# Design review: a nanobody against a DUF4296 domain-containing protein

The target was a DUF4296 domain-containing protein from Bacteroidota.

Target sequence: MSFFKRIFLFLVFFGGTVGAFSQAEKTPKMHDIFLAFIQKKLALNPQESGRMRPLVIRYFNETRKIHQNFTDPLIREQQKIDLKIRYRNLFSPIIGKDRSNRFFAEEQLFRKRVREELRQRKKV

Starting nanobody, numbered sequentially along the chain: QVQLVESGGGLVQTGGSLRLSCAASGRTSIIATMGWFRQAPGKEREFVSSILWALDLEFYANSVKGRFTISRDNAKNTVYLQMNSLKAEDTAVYYCAARRELLSLSFTPSSFDYWGQGTQVTVSS

All structures and binding outcomes described here were computed predictions, and none was measured.

## Trial 1

Ala54→Tyr/Glu58→Trp/Leu102→Asn ranked far worse than the starting design, the first incumbent. In the binder's CDR2, Ala54 had rested against target Glu117, and Glu58 had formed a salt bridge with target Lys40. CDR3 Leu102 had lain against target Glu117 and Leu118. The variant could not be placed reliably, so added bulk, lost charge and a polar group at a nonpolar contact all remained possible causes.

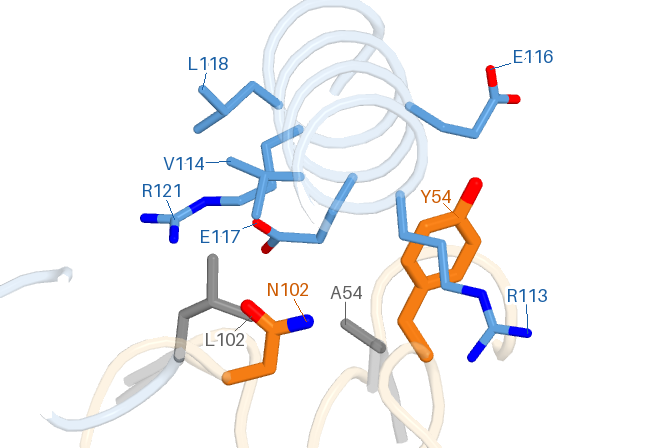
Binder swaps Leu102→Asn/Ala54→Tyr with target Arg113, Glu117 and Leu118, showing old side chains in gray, new ones in orange and target residues in blue. In every panel, a dashed line is a polar contact in that particular model; some don't hold up in repeat predictions, and the text doesn't count them.

## Trial 2

Leu55→Gln/Glu58→Asp/Ser106→Met was predicted to be strongly deleterious. Binder Leu55 had nestled among target Phe37, Phe110 and Arg113, a largely aromatic patch that may suit glutamine poorly. Aspartate kept the charge at binder position 58 but shortened its reach toward target Lys40, while binder Ser106 had made no lasting contact. Without a dependable model of the complex, these effects were conjecture.

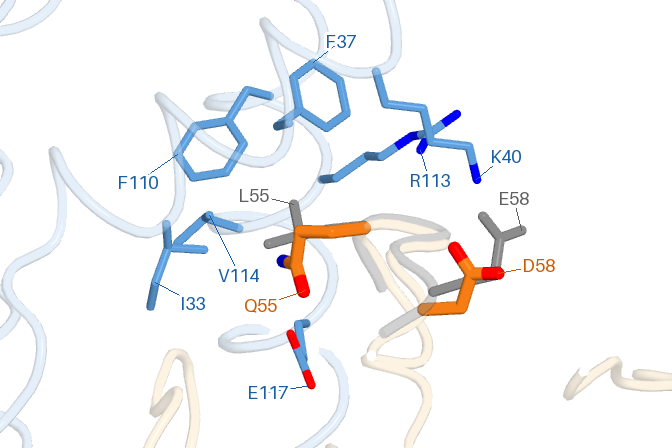
Binder swaps Leu55→Gln/Glu58→Asp with target Phe37, Lys40, Phe110 and Arg113.

## Trial 3

With Leu55→Pro/Leu102→Ile/Ser104→Asp, the design ranked much worse. No trustworthy binding geometry emerged. Proline removed the leucine that had met the target's aromatic patch and may have distorted CDR2. The other swaps could also have mattered, as they reshaped the side chain beside target Leu118 and added a charge where binder Ser104 had grazed target Ile33.

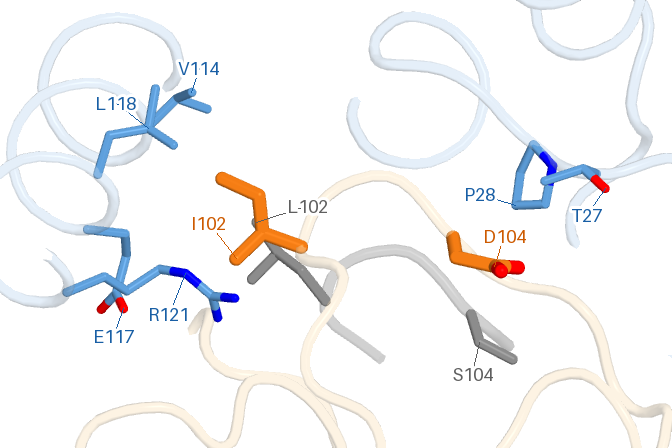
Binder swaps Leu102→Ile/Ser104→Asp with target Thr27, Pro28, Glu117 and Leu118.

## Trial 4

Ile30→Phe/Leu102→Phe/Ser104→Val ranked better and became the incumbent. The binder shifted, and its Phe102 lay against target Val114 and Glu117, where leucine had met Glu117 and Leu118. CDR1 Phe30 kept the backbone hydrogen bond to target Arg121 and the contact with target Val124, while binder Val104 only brushed target Ile33. The broad rings may have covered the target surface more fully, but no swap could be credited alone.

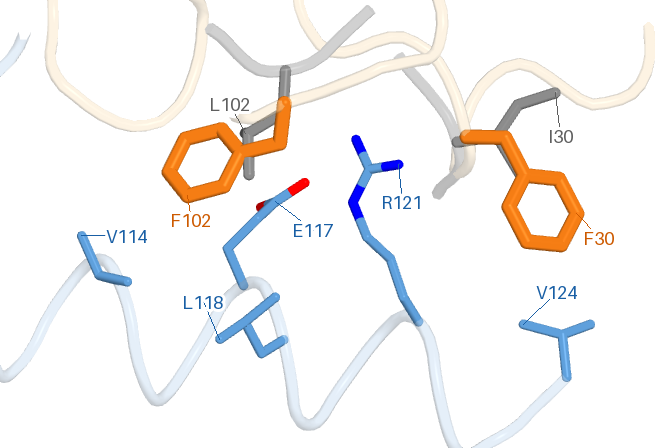
Binder swaps Leu102→Phe/Ile30→Phe with target Val114, Glu117, Arg121 and Val124.

## Trial 5

Phe30→Ile/Asp56→Asn/Leu57→Tyr ranked far worse than the new incumbent. There, binder Asp56 made a backbone hydrogen bond to target Lys40 and a salt bridge to target Arg113, and binder Leu57 fitted against target Ala36, Phe37 and Lys40. Asparagine removed the charge, tyrosine may have crowded that helix face, and position 30 lost its ring. The variant's placement was too uncertain to test these explanations.

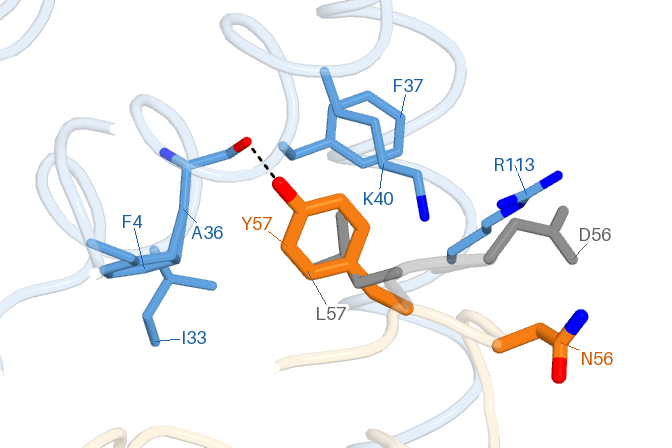
Binder swaps Leu57→Tyr/Asp56→Asn with target Ala36, Phe37, Lys40 and Arg113.

## Trial 6

The single swap Ala54→Ile was predicted to be beneficial and was carried forward. Binder Ile54 stayed against target Glu117 and gained a backbone hydrogen bond to target Arg113. As the binder repositioned, its Phe102 also reached target Leu118 and Arg121. Because an isoleucine side chain cannot form that hydrogen bond, the benefit plausibly came from how the loops were seated.

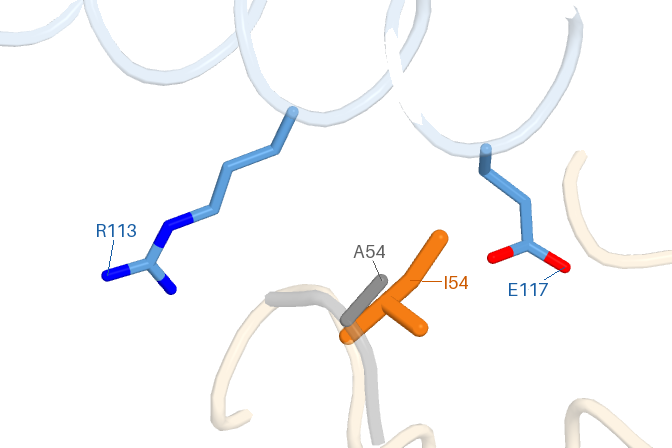
Binder swap Ala54→Ile with target Arg113 and Glu117.

## Trial 7

The prediction for Leu57→Phe/Phe102→Leu/Phe107→Ile was strongly deleterious. Binder Phe102 had spanned target Val114, Glu117, Leu118 and Arg121, a stretch that leucine probably covered less well. A ring at binder position 57 may also have fitted poorly beside target Ala36 and Phe37. Binder Phe107 had no persistent target contact, and the variant gave no reliable complex to inspect.

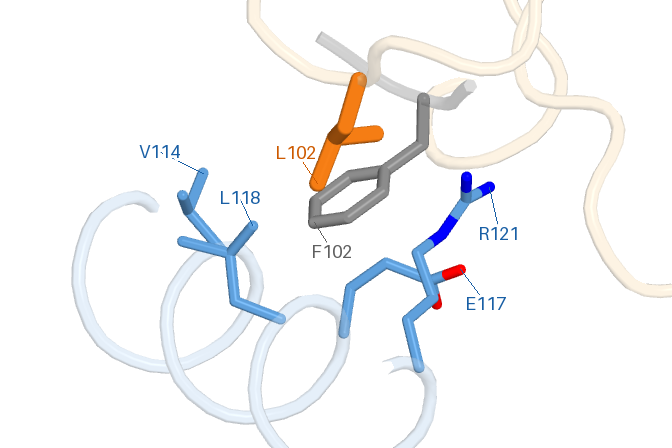
Binder swap Phe102→Leu with target Val114, Glu117, Leu118 and Arg121.

## Trial 8

Ile54→Val/Phe59→Ile/Arg100→Met ranked worse. Binder Val54 touched target Arg113 and Glu117 but lacked the backbone hydrogen bond. Binder Ile59 lost the contact that phenylalanine had made with target Ala36, and binder Leu57 came away from target Phe37. Binder Met100 preserved the backbone hydrogen bond to target Arg121, so looser CDR2 packing seemed the likelier cause.

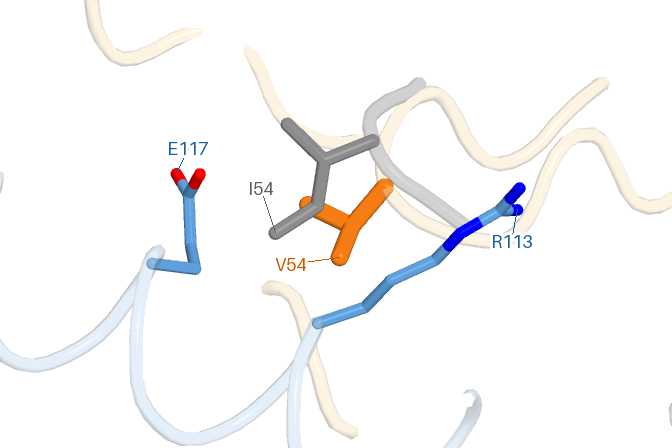
Binder swap Ile54→Val with target Arg113 and Glu117.

## Trial 9

Ile54→Ala/Leu55→Phe/Val104→Ser was predicted to be neutral, and the incumbent stayed. Binder Phe55 kept leucine's partners and added target Ile33 and Val114. Meanwhile, binder Ala54 retained the backbone hydrogen bond to target Arg113 but left target Glu117, and binder Ser104 merely skimmed target Lys29, against which valine had rested. Gains and losses may have cancelled.

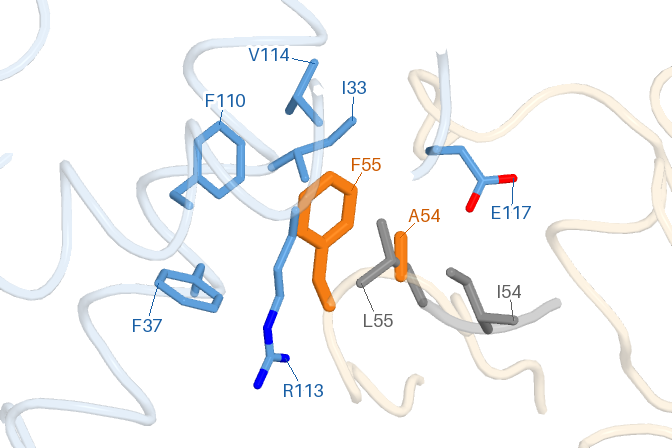
Binder swaps Leu55→Phe/Ile54→Ala with target Ile33, Phe37, Phe110, Val114 and Glu117.

## Trial 10

After Ile54→Leu/Leu55→Gly/Phe102→Met, the design ranked far worse. Binder Gly55 made a backbone hydrogen bond to target Lys40 but had no side chain for the aromatic patch. In the shifted complex, binder Leu54 met target Phe110, Arg113 and Val114, while binder Met102 reached only target Glu117 and Leu118. Binder Asp56 and Glu58 lost their salt bridges, suggesting a broad disruption of CDR2.

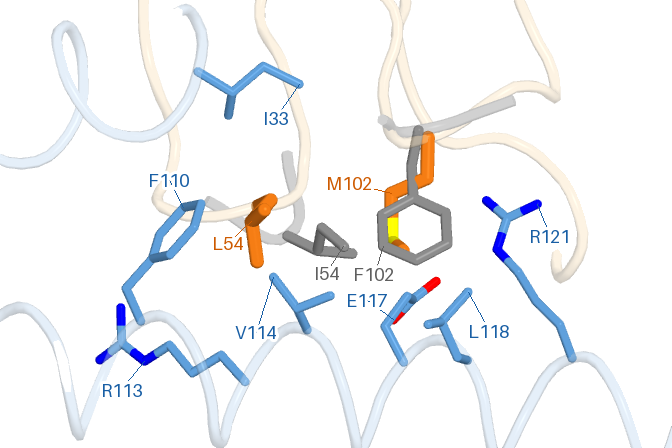
Binder swaps Phe102→Met/Ile54→Leu with target Phe110, Arg113, Val114, Glu117 and Leu118.

## Trial 11

Phe30→Arg/Phe59→Leu/Leu103→Phe was predicted to be highly deleterious. Binder Phe103 added target Ile33 and Leu118 to leucine's partners, target Met30 and Val114. However, the binder moved, and its positions 57, 59 and 105 lost target Phe37, Ala36 and Asp32, respectively. Binder Arg30 kept the backbone hydrogen bond to target Arg121 but no longer lay against that like-charged residue. The local gain apparently could not offset these losses.

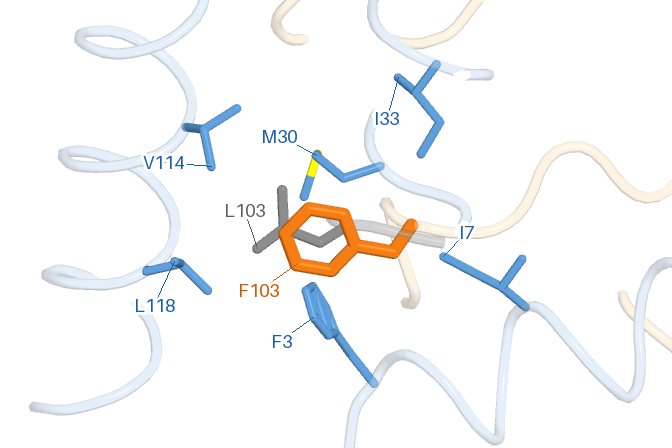
Binder swap Leu103→Phe with target Met30, Ile33, Val114 and Leu118.

## Trial 12

Phe30→Ile/Leu103→Gly/Leu105→Ile ranked much worse. Binder Gly103 made only glancing contacts where leucine had bridged target Met30 and Val114. Binder Ile30 scarcely reached target Arg121, and binder Ile105 traded target Asp32 for Ile33. As the complex rearranged, binder Phe102 left target Arg121 for Met30, and binder Glu58 lost its salt bridge. Removing the side chain at 103 may have helped unseat the binder.

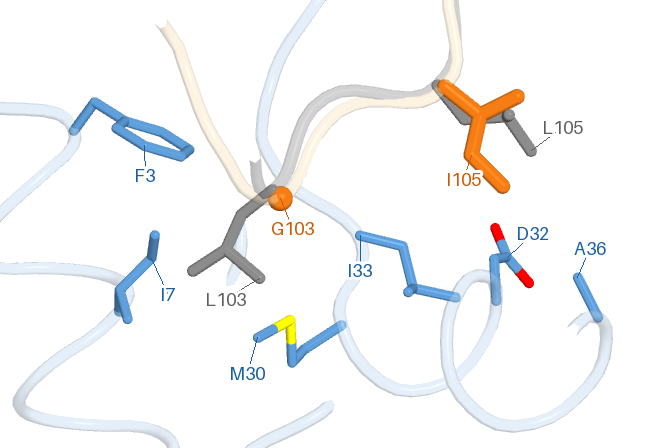
Binder swaps Leu103→Gly/Leu105→Ile with target Met30, Asp32 and Ile33, the old binder superposed on the new pose.

## Trial 13

The combination Phe59→Trp/Arg100→Asp/Leu103→Asn was predicted to be deleterious. The binder shifted, and its Asn103 kept target Met30 but lost Val114, consistent with an amide suiting this nonpolar site poorly. Despite its size, binder Trp59 only grazed target Ala36. Binder Asp100 held the backbone hydrogen bond to target Arg121 even with the charge reversed.

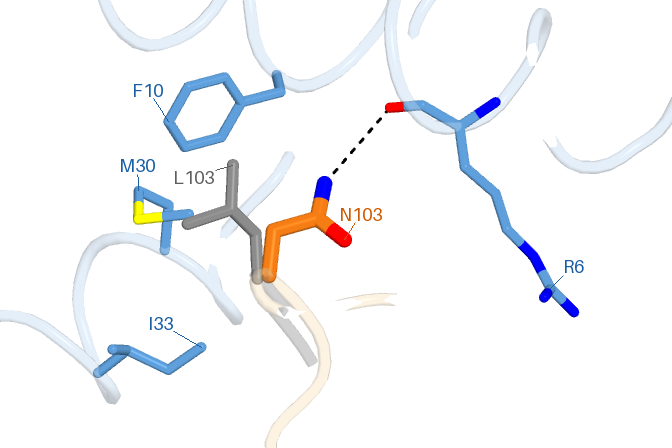
Binder swap Leu103→Asn with target Phe10, Met30 and Ile33, the old binder superposed on the new pose.

## Trial 14

Phe30→Ser/Leu52→Phe/Leu103→Pro ranked far worse. Serine removed the ring that had lain against target Arg121 and Val124, and phenylalanine added bulk where binder Leu52 had brushed target Ile33. Proline replaced the leucine bridging target Met30 and Val114 and may have bent CDR3. With no credible bound arrangement, the cause stayed unresolved.

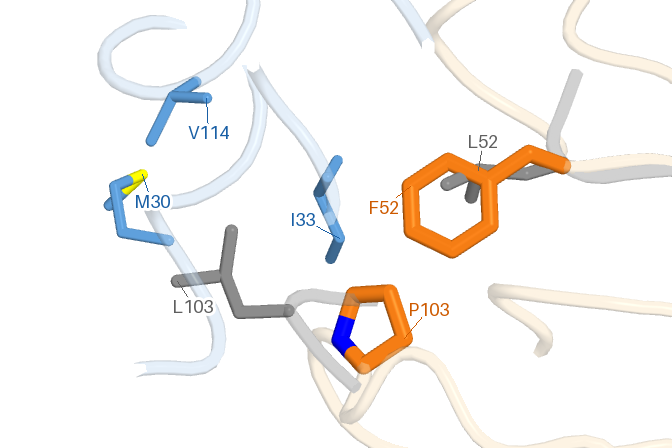
Binder swaps Leu103→Pro/Leu52→Phe with target Met30, Ile33 and Val114, the variant superposed on the incumbent's pose.

## Trial 15

On its own, Glu58→Gln ranked about the same and was not kept. A hydrogen bond replaced the salt bridge to target Lys40, and binder Asp56 switched its own salt bridge from target Arg113 to Lys40. The charge at binder position 58 therefore appeared dispensable, perhaps because a nearby acid could take over.

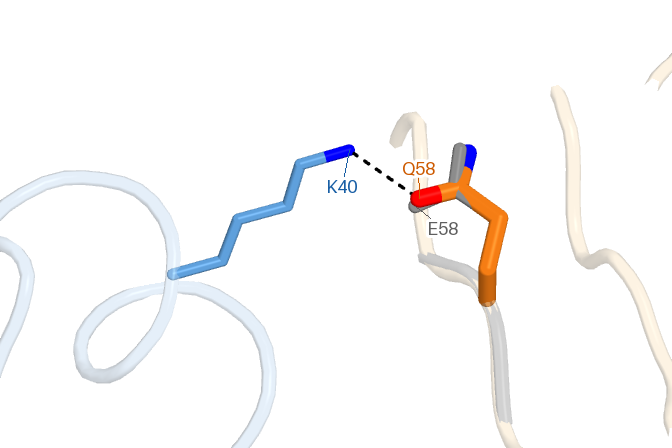
Binder swap Glu58→Gln with target Lys40, the old binder superposed on the new pose.

## Trial 16

Trp53→Phe/Ile54→Ala/Leu105→Tyr ranked better and became the incumbent. Binder Leu105 had rested on target Asp32, whereas tyrosine also reached target Phe10 and Ile33. Binder Ala54 stayed against target Glu117 but lost the backbone hydrogen bond to target Arg113, and neither residue at binder position 53 made a lasting target contact. Tyrosine's wider coverage was the most plausible benefit, although it was never tested alone.

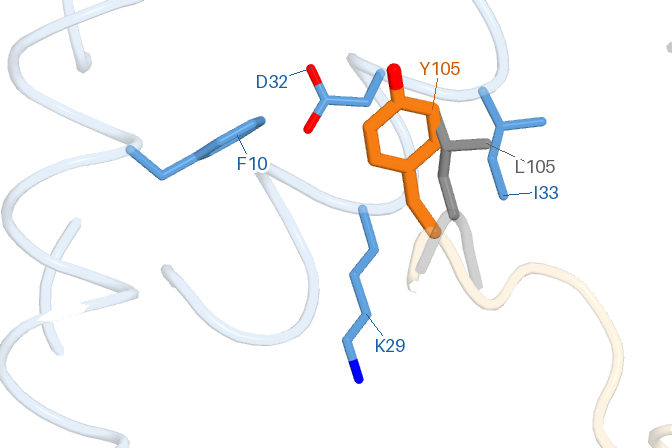
Binder swap Leu105→Tyr with target Phe10, Lys29, Asp32 and Ile33.

## The resulting design

The trial 16 design was the overall best and ranked far better than the start, with a confidently predicted interface. Its net swaps were Ile30→Phe/Trp53→Phe/Leu102→Phe/Ser104→Val/Leu105→Tyr.

Final sequence: QVQLVESGGGLVQTGGSLRLSCAASGRTSFIATMGWFRQAPGKEREFVSSILFALDLEFYANSVKGRFTISRDNAKNTVYLQMNSLKAEDTAVYYCAARREFLVYSFTPSSFDYWGQGTQVTVSS

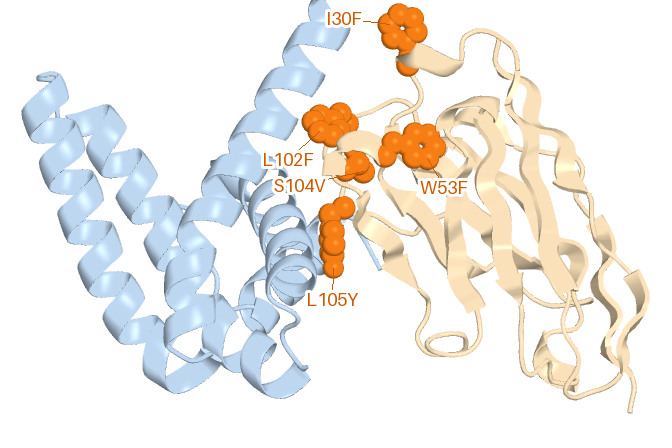
The whole final complex, with the target in pale blue, the binder in pale orange and side chains that differ from the start as orange spheres.

## What this target wants from a binder

The predictions favored hydrophobic coverage of the target's helices by CDR2 and CDR3. In CDR2, that meant Leu55, or possibly phenylalanine, against target Phe37 and Phe110, with binder Leu57 and Phe59 around target Ala36. Binder Asp56 and Glu58 paired with target Arg113 and Lys40, though glutamine served about as well at 58. At binder position 54, isoleucine beat alanine in the only direct comparison but was not essential.

In CDR3, the favored residues were Phe102 along target Val114 to Arg121, Leu103 among target Met30, Ile33 and Val114, and Tyr105 against target Phe10, Asp32 and Ile33. Binder position 100 kept its backbone hydrogen bond to target Arg121 with every side chain tried, and CDR1 Phe30 covered target Val124.

The predictions disfavored designs with glycine, proline or a polar amide at binder positions 55 or 103, an aromatic ring at 57, or replacements for Phe30, Phe59 or Phe102. All of those swaps came in combinations, so their individual costs remained inferences.